The target is a DNA-binding protein from Hyphomicrobiales.

Target sequence: MIDVTGNGAARVRGTVEKPHPNRTLYTLPWDQVGFADLEVTITPPGDERGQAHCCRTGLVFWQDRDNYLTFTVYLDDDYHGSSIALFTKRHGFEELYDAVWTMLWTKIDWGKPFRLRIPFDGERFVVFVDDEPVMQRALTDLYPDDPPLRILRVGLAVNWEWGNDTGSSLQSFIARR

Starting binder sequence: GVRVEALIDKEGKLSLNAIVLDKEDVEKVEKFKEVFEEVKKEYEGVKFESEEDVENLRKVLEERLGIDNVRVEVLQ

Predicted structure:
Amino acid sequence: MIDVTGNGAARVRGTVEKPHPNRTLYTLPWDQVGFADLEVTITPPGDERGQAHCCRTGLVFWQDRDNYLTFTVYLDDDYHGSSIALFTKRHGFEELYDAVWTMLWTKIDWGKPFRLRIPFDGERFVVFVDDEPVMQRALTDLYPDDPPLRILRVGLAVNWEWGNDTGSSLQSFIARR
Amino acid sequence: GVRVEALIDKEGKLSLNAIVLDKEDVEKVEKFKEVFEEVKKEYEGVKFESEEDVENLRKVLEERLGIDNVRVEVLQ
């Protein structure tokens, strides 16, 4: 179930999608095809868990099972920092787009809540961490021949790690028009 | 390697981030924090009105940080 505290953009009609054994998407219908500004507060697990990978959590912009974007936060002990992984799926093919990896060592840390916010118009997104922009990209850089993504559902993305729920807490999901 | 990204908002506020691509470079980027704070102060209130302004910032960052992988963009 999605925890919703926003301006009423998310409603009780949530859907659970599992497009990959290790990926679960919690989505709600979205009635503004051309724009969504998503925000969630994420609290990473404490560093005492001692895991190299935690449950990777974040946001999803969804057209259909063959076309969606997920932004998931990775916390990596080996680098004393974090990254935000963009997984793009277009025409049924999913890719990790390395150009959106960002080391945010001063803003994201084990056990410390932060706000992830992503305004997206189907073509271009900006990623904010605690109101600071850390990344901007255009889908036309990745998929120059594709139309904009139609934003038909929005929500939360969770990547599970090998039967172990060591992931972040997600709260205060807000979807703005 | 190491990449630095600079993002300029509509009011001209500068945000700087370092991306570490290999873990052996982590100690290198710790030195970047002081440079980031200095550059953010120097560019406080500065307007980016042309592509030349953006390119000049990119060159300043490359020189001060000692790297050749800097991306500067204005937020849309």

All structures and outcomes here are computed rather than measured, so each statement about binding is a prediction from a modeled interface.

The first round changes binder Leu21 to Ala, Val74 to Phe and Leu75 to Ile. Leu21, in a loop, has no lasting target contact. Val74, in the third strand, makes a backbone hydrogen bond with target Gln136, and Leu75 rests on target Val126, Pro133 and Gln136. The variant is predicted to bind better and becomes the best design so far. Ala21 grazes target Val100, while Phe74 and Ile75 keep their predecessors' contacts. So little changes that the contacts do not explain the gain, and no single substitution can take the credit.

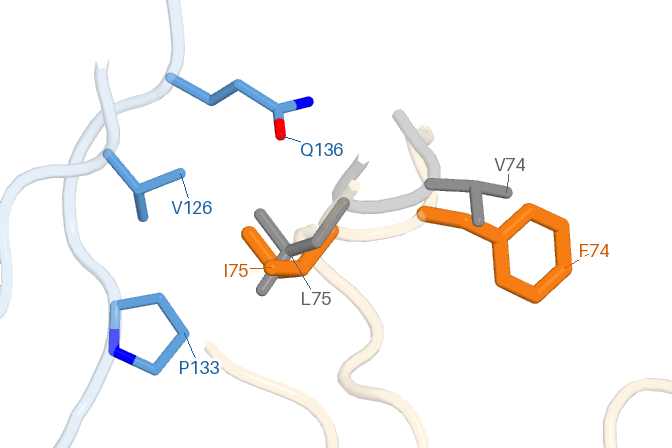
Binder Leu75 to Ile and Val74 to Phe beside target Val126, Pro133 and Gln136, with old side chains gray, new ones orange and target residues blue. Dashes in these pictures mark polar contacts in a single prediction; the description keeps to bonds found in a majority of the models.

The second round changes Gln76 to Arg at the binder's end, where the backbone hydrogen-bonds to target Gln136. The score is about level, and Gln stays. Arg keeps that bond but brings a positive charge near target Arg124. The pose shifts and the second strand gains contacts, which may offset the repulsion.

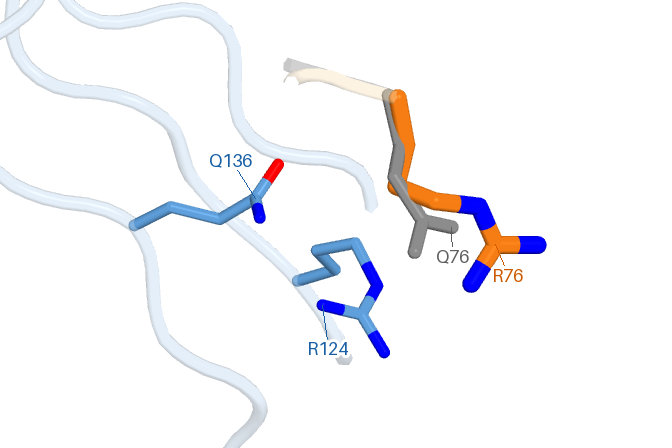
Gln76 to Arg, with target Arg124 and Gln136.

Next comes Glu30 to Leu, in the binder's helix, where Glu lies against target Trp105. Predicted binding hardly moves, so the substitution is dropped. Leu meets target His80 instead, and binder Val29 settles against target Met103. The added hydrophobic side chain seems to trade one contact for another.

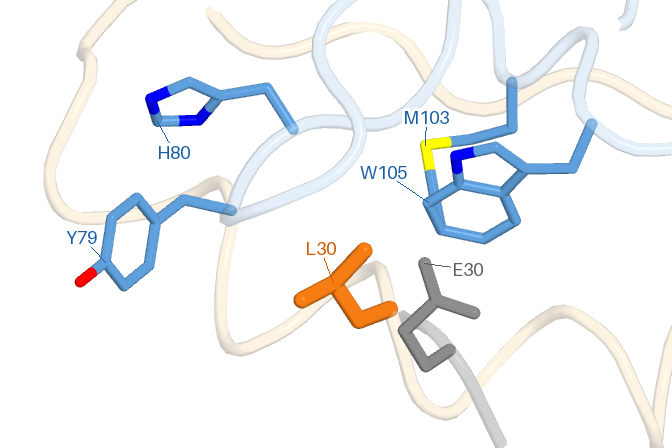
Glu30 to Leu, with target Tyr79, His80, Met103 and Trp105.

Round four changes Leu16 to Ile, at a second-strand position with no consistent target contact. By the score the two designs are comparable, and Leu remains. Ile does not engage the target either, as might be expected from swapping similar side chains away from the contact surface.

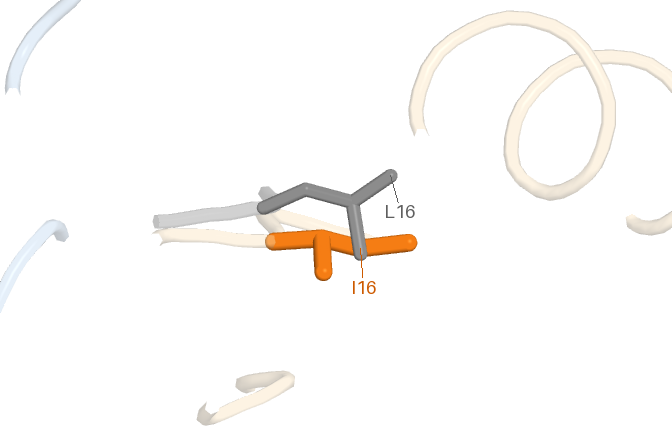
Leu16 to Ile, with no target residue near enough to draw.

Round five combines Ala21 to Ile, Glu73 to His and Ile75 to Thr. Ala21 brushes target Val100, Glu73 hydrogen-bonds to target Gln136, and Ile75 covers target Val126, Pro133 and Gln136. This variant is predicted to bind far worse and is discarded. It cannot be placed reliably on the target. Thr offers less nonpolar surface than Leu or Ile, and His may not replace the glutamate's hydrogen bond, but the effects cannot be separated.

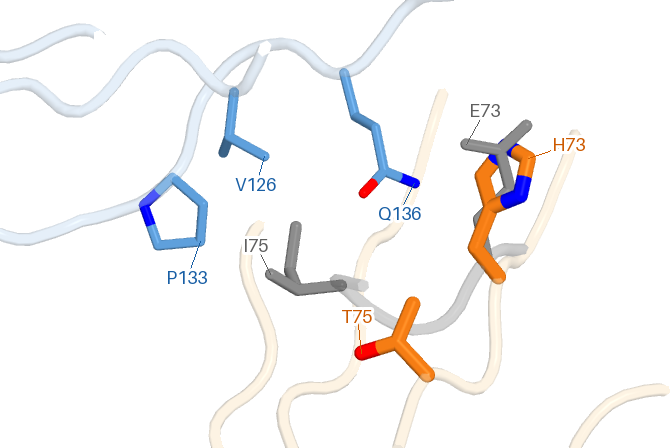
Ile75 to Thr and Glu73 to His, overlaid on the earlier pose with target Val126, Pro133 and Gln136.

In round six, Ala21 to Ser alters the loop residue that lightly contacts target Val100. The prediction is essentially unchanged, and Ala is retained. Ser only skims target Trp101, suggesting that this peripheral position accepts either small side chain.

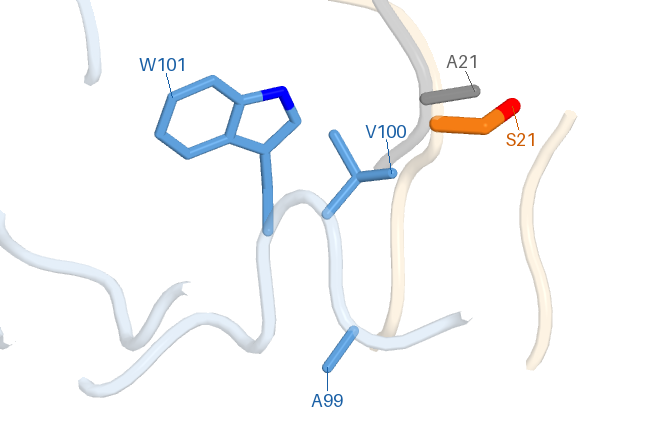
Ala21 to Ser, with target Ala99, Val100 and Trp101.

Round seven makes Leu7 to Thr, Lys23 to Val and Val29 to Phe. Leu7, in the first strand, lies across target Pro133, Val134 and Met135. In the helix, Lys23 leans on target Tyr79 and Val29 just reaches target Met103. The result is far inferior by the score and is set aside. No dependable pose emerges. Shortening positions 7 and 23 may remove useful packing, while Phe may crowd position 29.

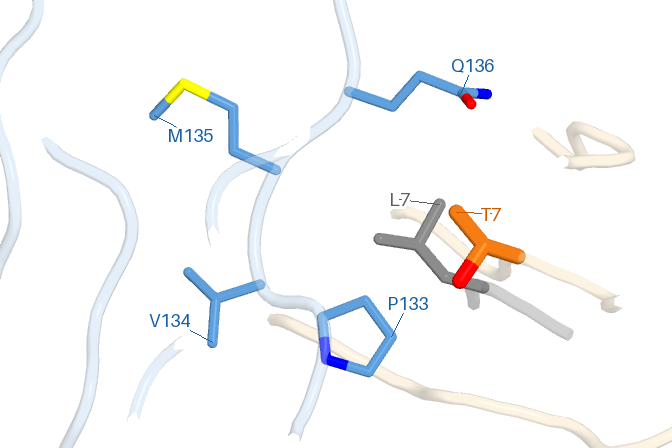
Leu7 to Thr, overlaid on the earlier pose with target Pro133, Val134, Met135 and Gln136.

Round eight brings Leu16 to Val, Asn17 to Lys and Val29 to Lys. Leu16 stays clear of the target, Asn17 sits against target Val134, and Val29 grazes target Met103. The design is predicted to bind much worse, so none of these is kept. Its placement is uncertain. Two new charges beside nonpolar residues could be costly, and Lys17 might also be repelled by nearby target Lys107.

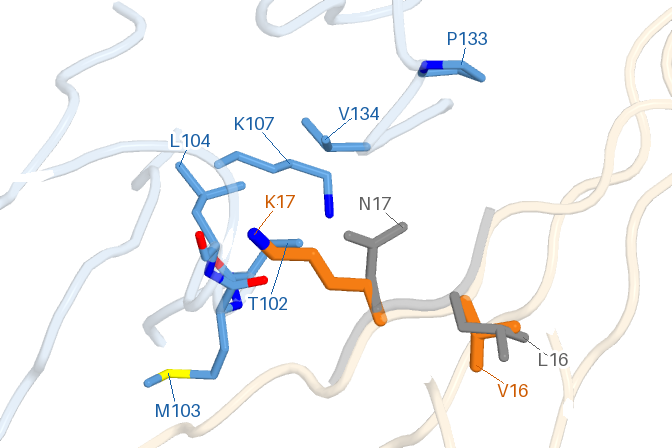
Asn17 to Lys and Leu16 to Val, overlaid on the earlier pose with target Thr102, Met103, Lys107 and Val134.

Round nine changes Glu5 to Met, Leu7 to Glu and Val26 to His. Glu5 forms a salt bridge with target Arg137, Leu7 covers target Pro133 through Met135, and Val26 contacts target Tyr79. By the score this is far inferior, and it too is dropped. The model finds no convincing arrangement. Burying a carboxylate at position 7 against a nonpolar patch is one plausible cause, though either other substitution could contribute.

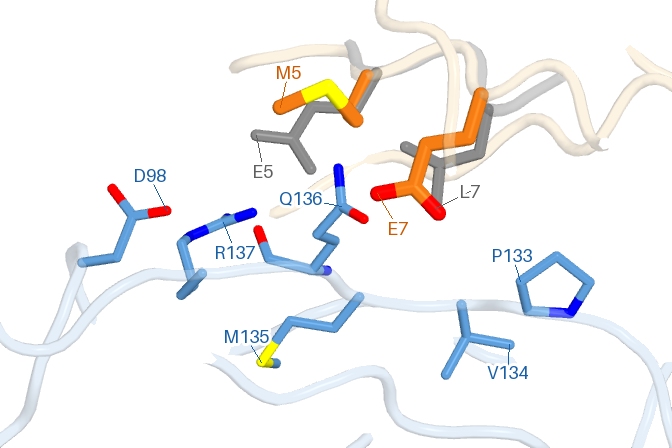
Leu7 to Glu and Glu5 to Met, overlaid on the earlier pose with target Asp98 and Pro133 through Arg137.

Round ten changes only Leu7 to Tyr, again at the residue lying on target Pro133, Val134 and Met135. Tyr is predicted to bind better, and this becomes the best design so far. It rests against target Pro133, Met135 and Gln136, and hydrogen-bonds to target Arg137 and the backbone of Gln136. The likely advantage is that its ring preserves nonpolar packing while its hydroxyl reaches polar partners.

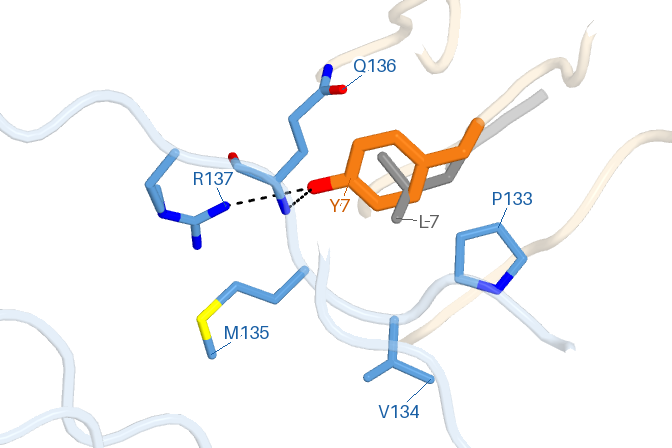
Leu7 to Tyr, with target Pro133 through Arg137.

Round eleven combines Arg3 to Trp, Tyr7 to Arg and Leu16 to Val. Arg3, in the first strand, forms a salt bridge with target Asp98 and lies near target Arg137. Tyr7 has the contacts just described, and Leu16 has none that persist. The variant is predicted to bind far worse and is abandoned. Without a trustworthy pose, we can only suspect the loss of the salt bridge and the ring. Val16 has now appeared in two sharp declines, but never alone.

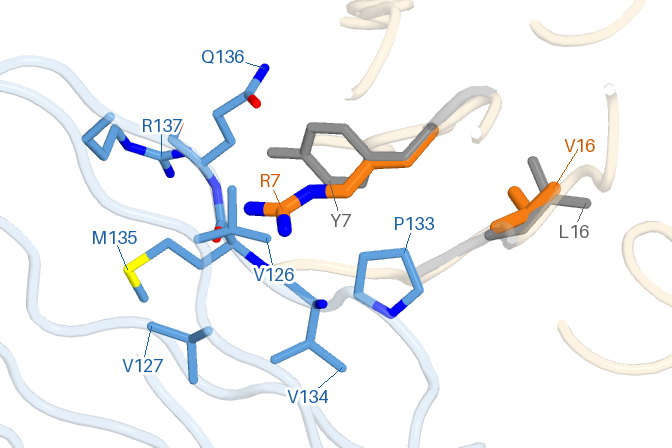
Tyr7 to Arg and Leu16 to Val, overlaid on the earlier pose with target Val126, Val127 and Pro133 through Arg137.

Round twelve makes Asp9 to Thr, Asn17 to Thr and Glu73 to Met. Asp9, in the first strand, has no regular partner. Asn17 lightly contacts target Thr102, Met103 and Val134, and Glu73 hydrogen-bonds to target Gln136. The combination is inferior by the score and is not carried forward. Thr9 meets target Pro133, and Thr17 contacts target Thr102 and hydrogen-bonds to the backbone of target Val134. Met73, however, only brushes target Gln136, and that lost hydrogen bond may outweigh the additions.

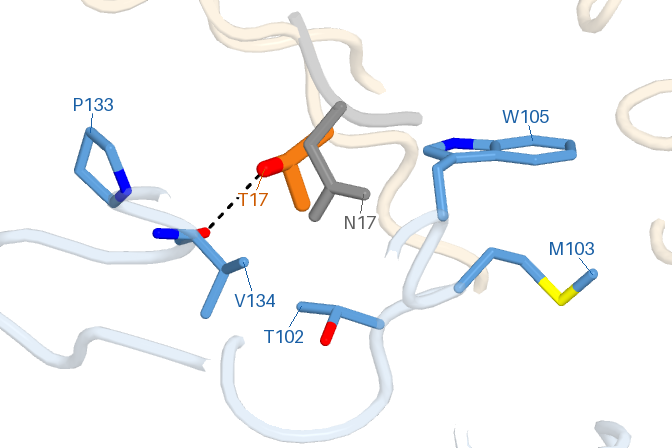
Asn17 to Thr, with target Thr102, Met103, Trp105, Pro133 and Val134.

Round thirteen changes Phe32 to Tyr in the helix, where Phe just reaches target Trp105. Predicted binding is much the same, so Phe stays. Tyr makes no lasting target contact, and its hydroxyl apparently adds little here.

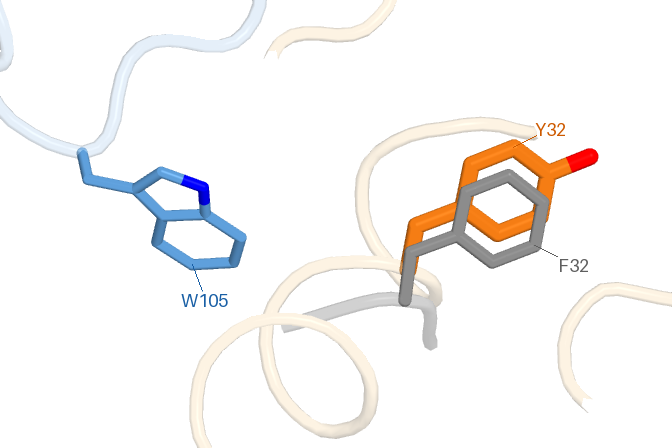
Phe32 to Tyr, with target Trp105.

Round fourteen changes Arg3 to Glu, reversing the charge that pairs with target Asp98 and sits near target Arg137. The design is predicted to bind worse, and Arg is kept. Glu finds no stable partner, not even target Arg137. Losing the attraction to target Asp98 probably costs more than relieving the repulsion gains.

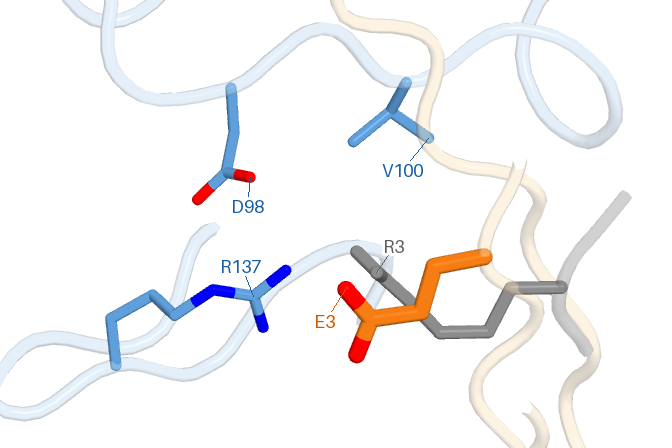
Arg3 to Glu, with target Asp98, Val100 and Arg137.

Round fifteen combines Glu5 to Arg, Asp9 to Thr and Lys40 to Glu. Glu5 pairs with target Arg137, Asp9 has no steady partner, and Lys40, in the helix, grazes target Glu132. This design is far superior by the score, and all three substitutions are kept. Thr9 rests on target Pro133, binder Tyr7 gains contact with target Val134, and binder Ser15 hydrogen-bonds to target Glu132 and the backbone of Pro133. Yet Arg5 and Glu40 each sit near a like charge, target Arg137 and Glu132 respectively. The added contacts also appeared with Thr9 in round twelve, when the score fell, so they do not fully explain this gain.

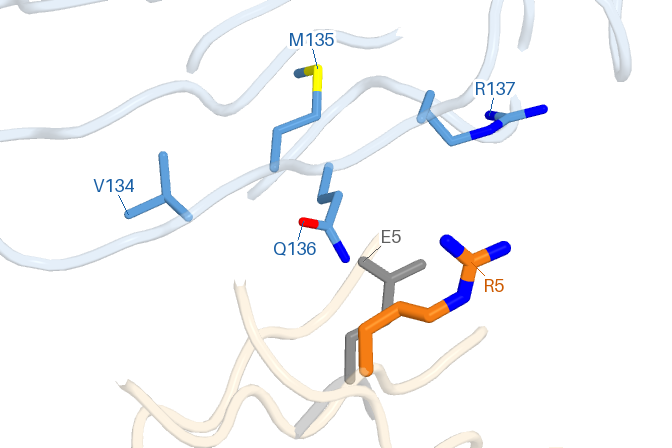
Glu5 to Arg, with target Val134, Met135, Gln136 and Arg137.

That design is the best overall and is predicted, with a confidently modeled interface, to bind far better than the start. It carries Arg5, Tyr7, Thr9, Ala21, Glu40, Phe74 and Ile75.

Final binder sequence: GVRVRAYITKEGKLSLNAIVADKEDVEKVEKFKEVFEEVEKEYEGVKFESEEDVENLRKVLEERLGIDNVRVEFIQ

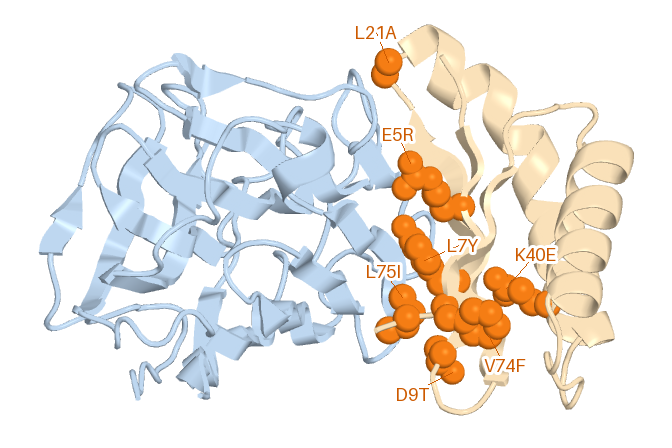
The final complex, with the target pale blue, the binder pale orange and side chains that differ from the start as orange spheres.

The predictions favor a binder that covers the target strand from Glu132 to Arg137 with both packing and hydrogen bonds. The clearest preference is Tyr at binder position 7. Around it, they favor a hydrophobic side chain such as Ile at 75 and hydrogen-bonding ones such as Ser15, Asn17 and Glu73, with Thr9 against target Pro133. In the final model, the backbones of binder Ala18 and Val20 pair with target Met103 and Trp101, while binder Val29, Lys33 and Phe36 surround target Trp105, and binder Lys23 and Val26 reach target Tyr79 and His80.

Arg is favored over Glu at binder position 3, although its salt bridge is not seen in the final model. The predictions also caution against small polar or charged residues at 7, Thr at 75, bulk or charge at 29 and giving up Glu73, though all of these were tried only in combinations. Charge matching alone is a poor guide, since the best design places like charges near target Arg137 and Glu132.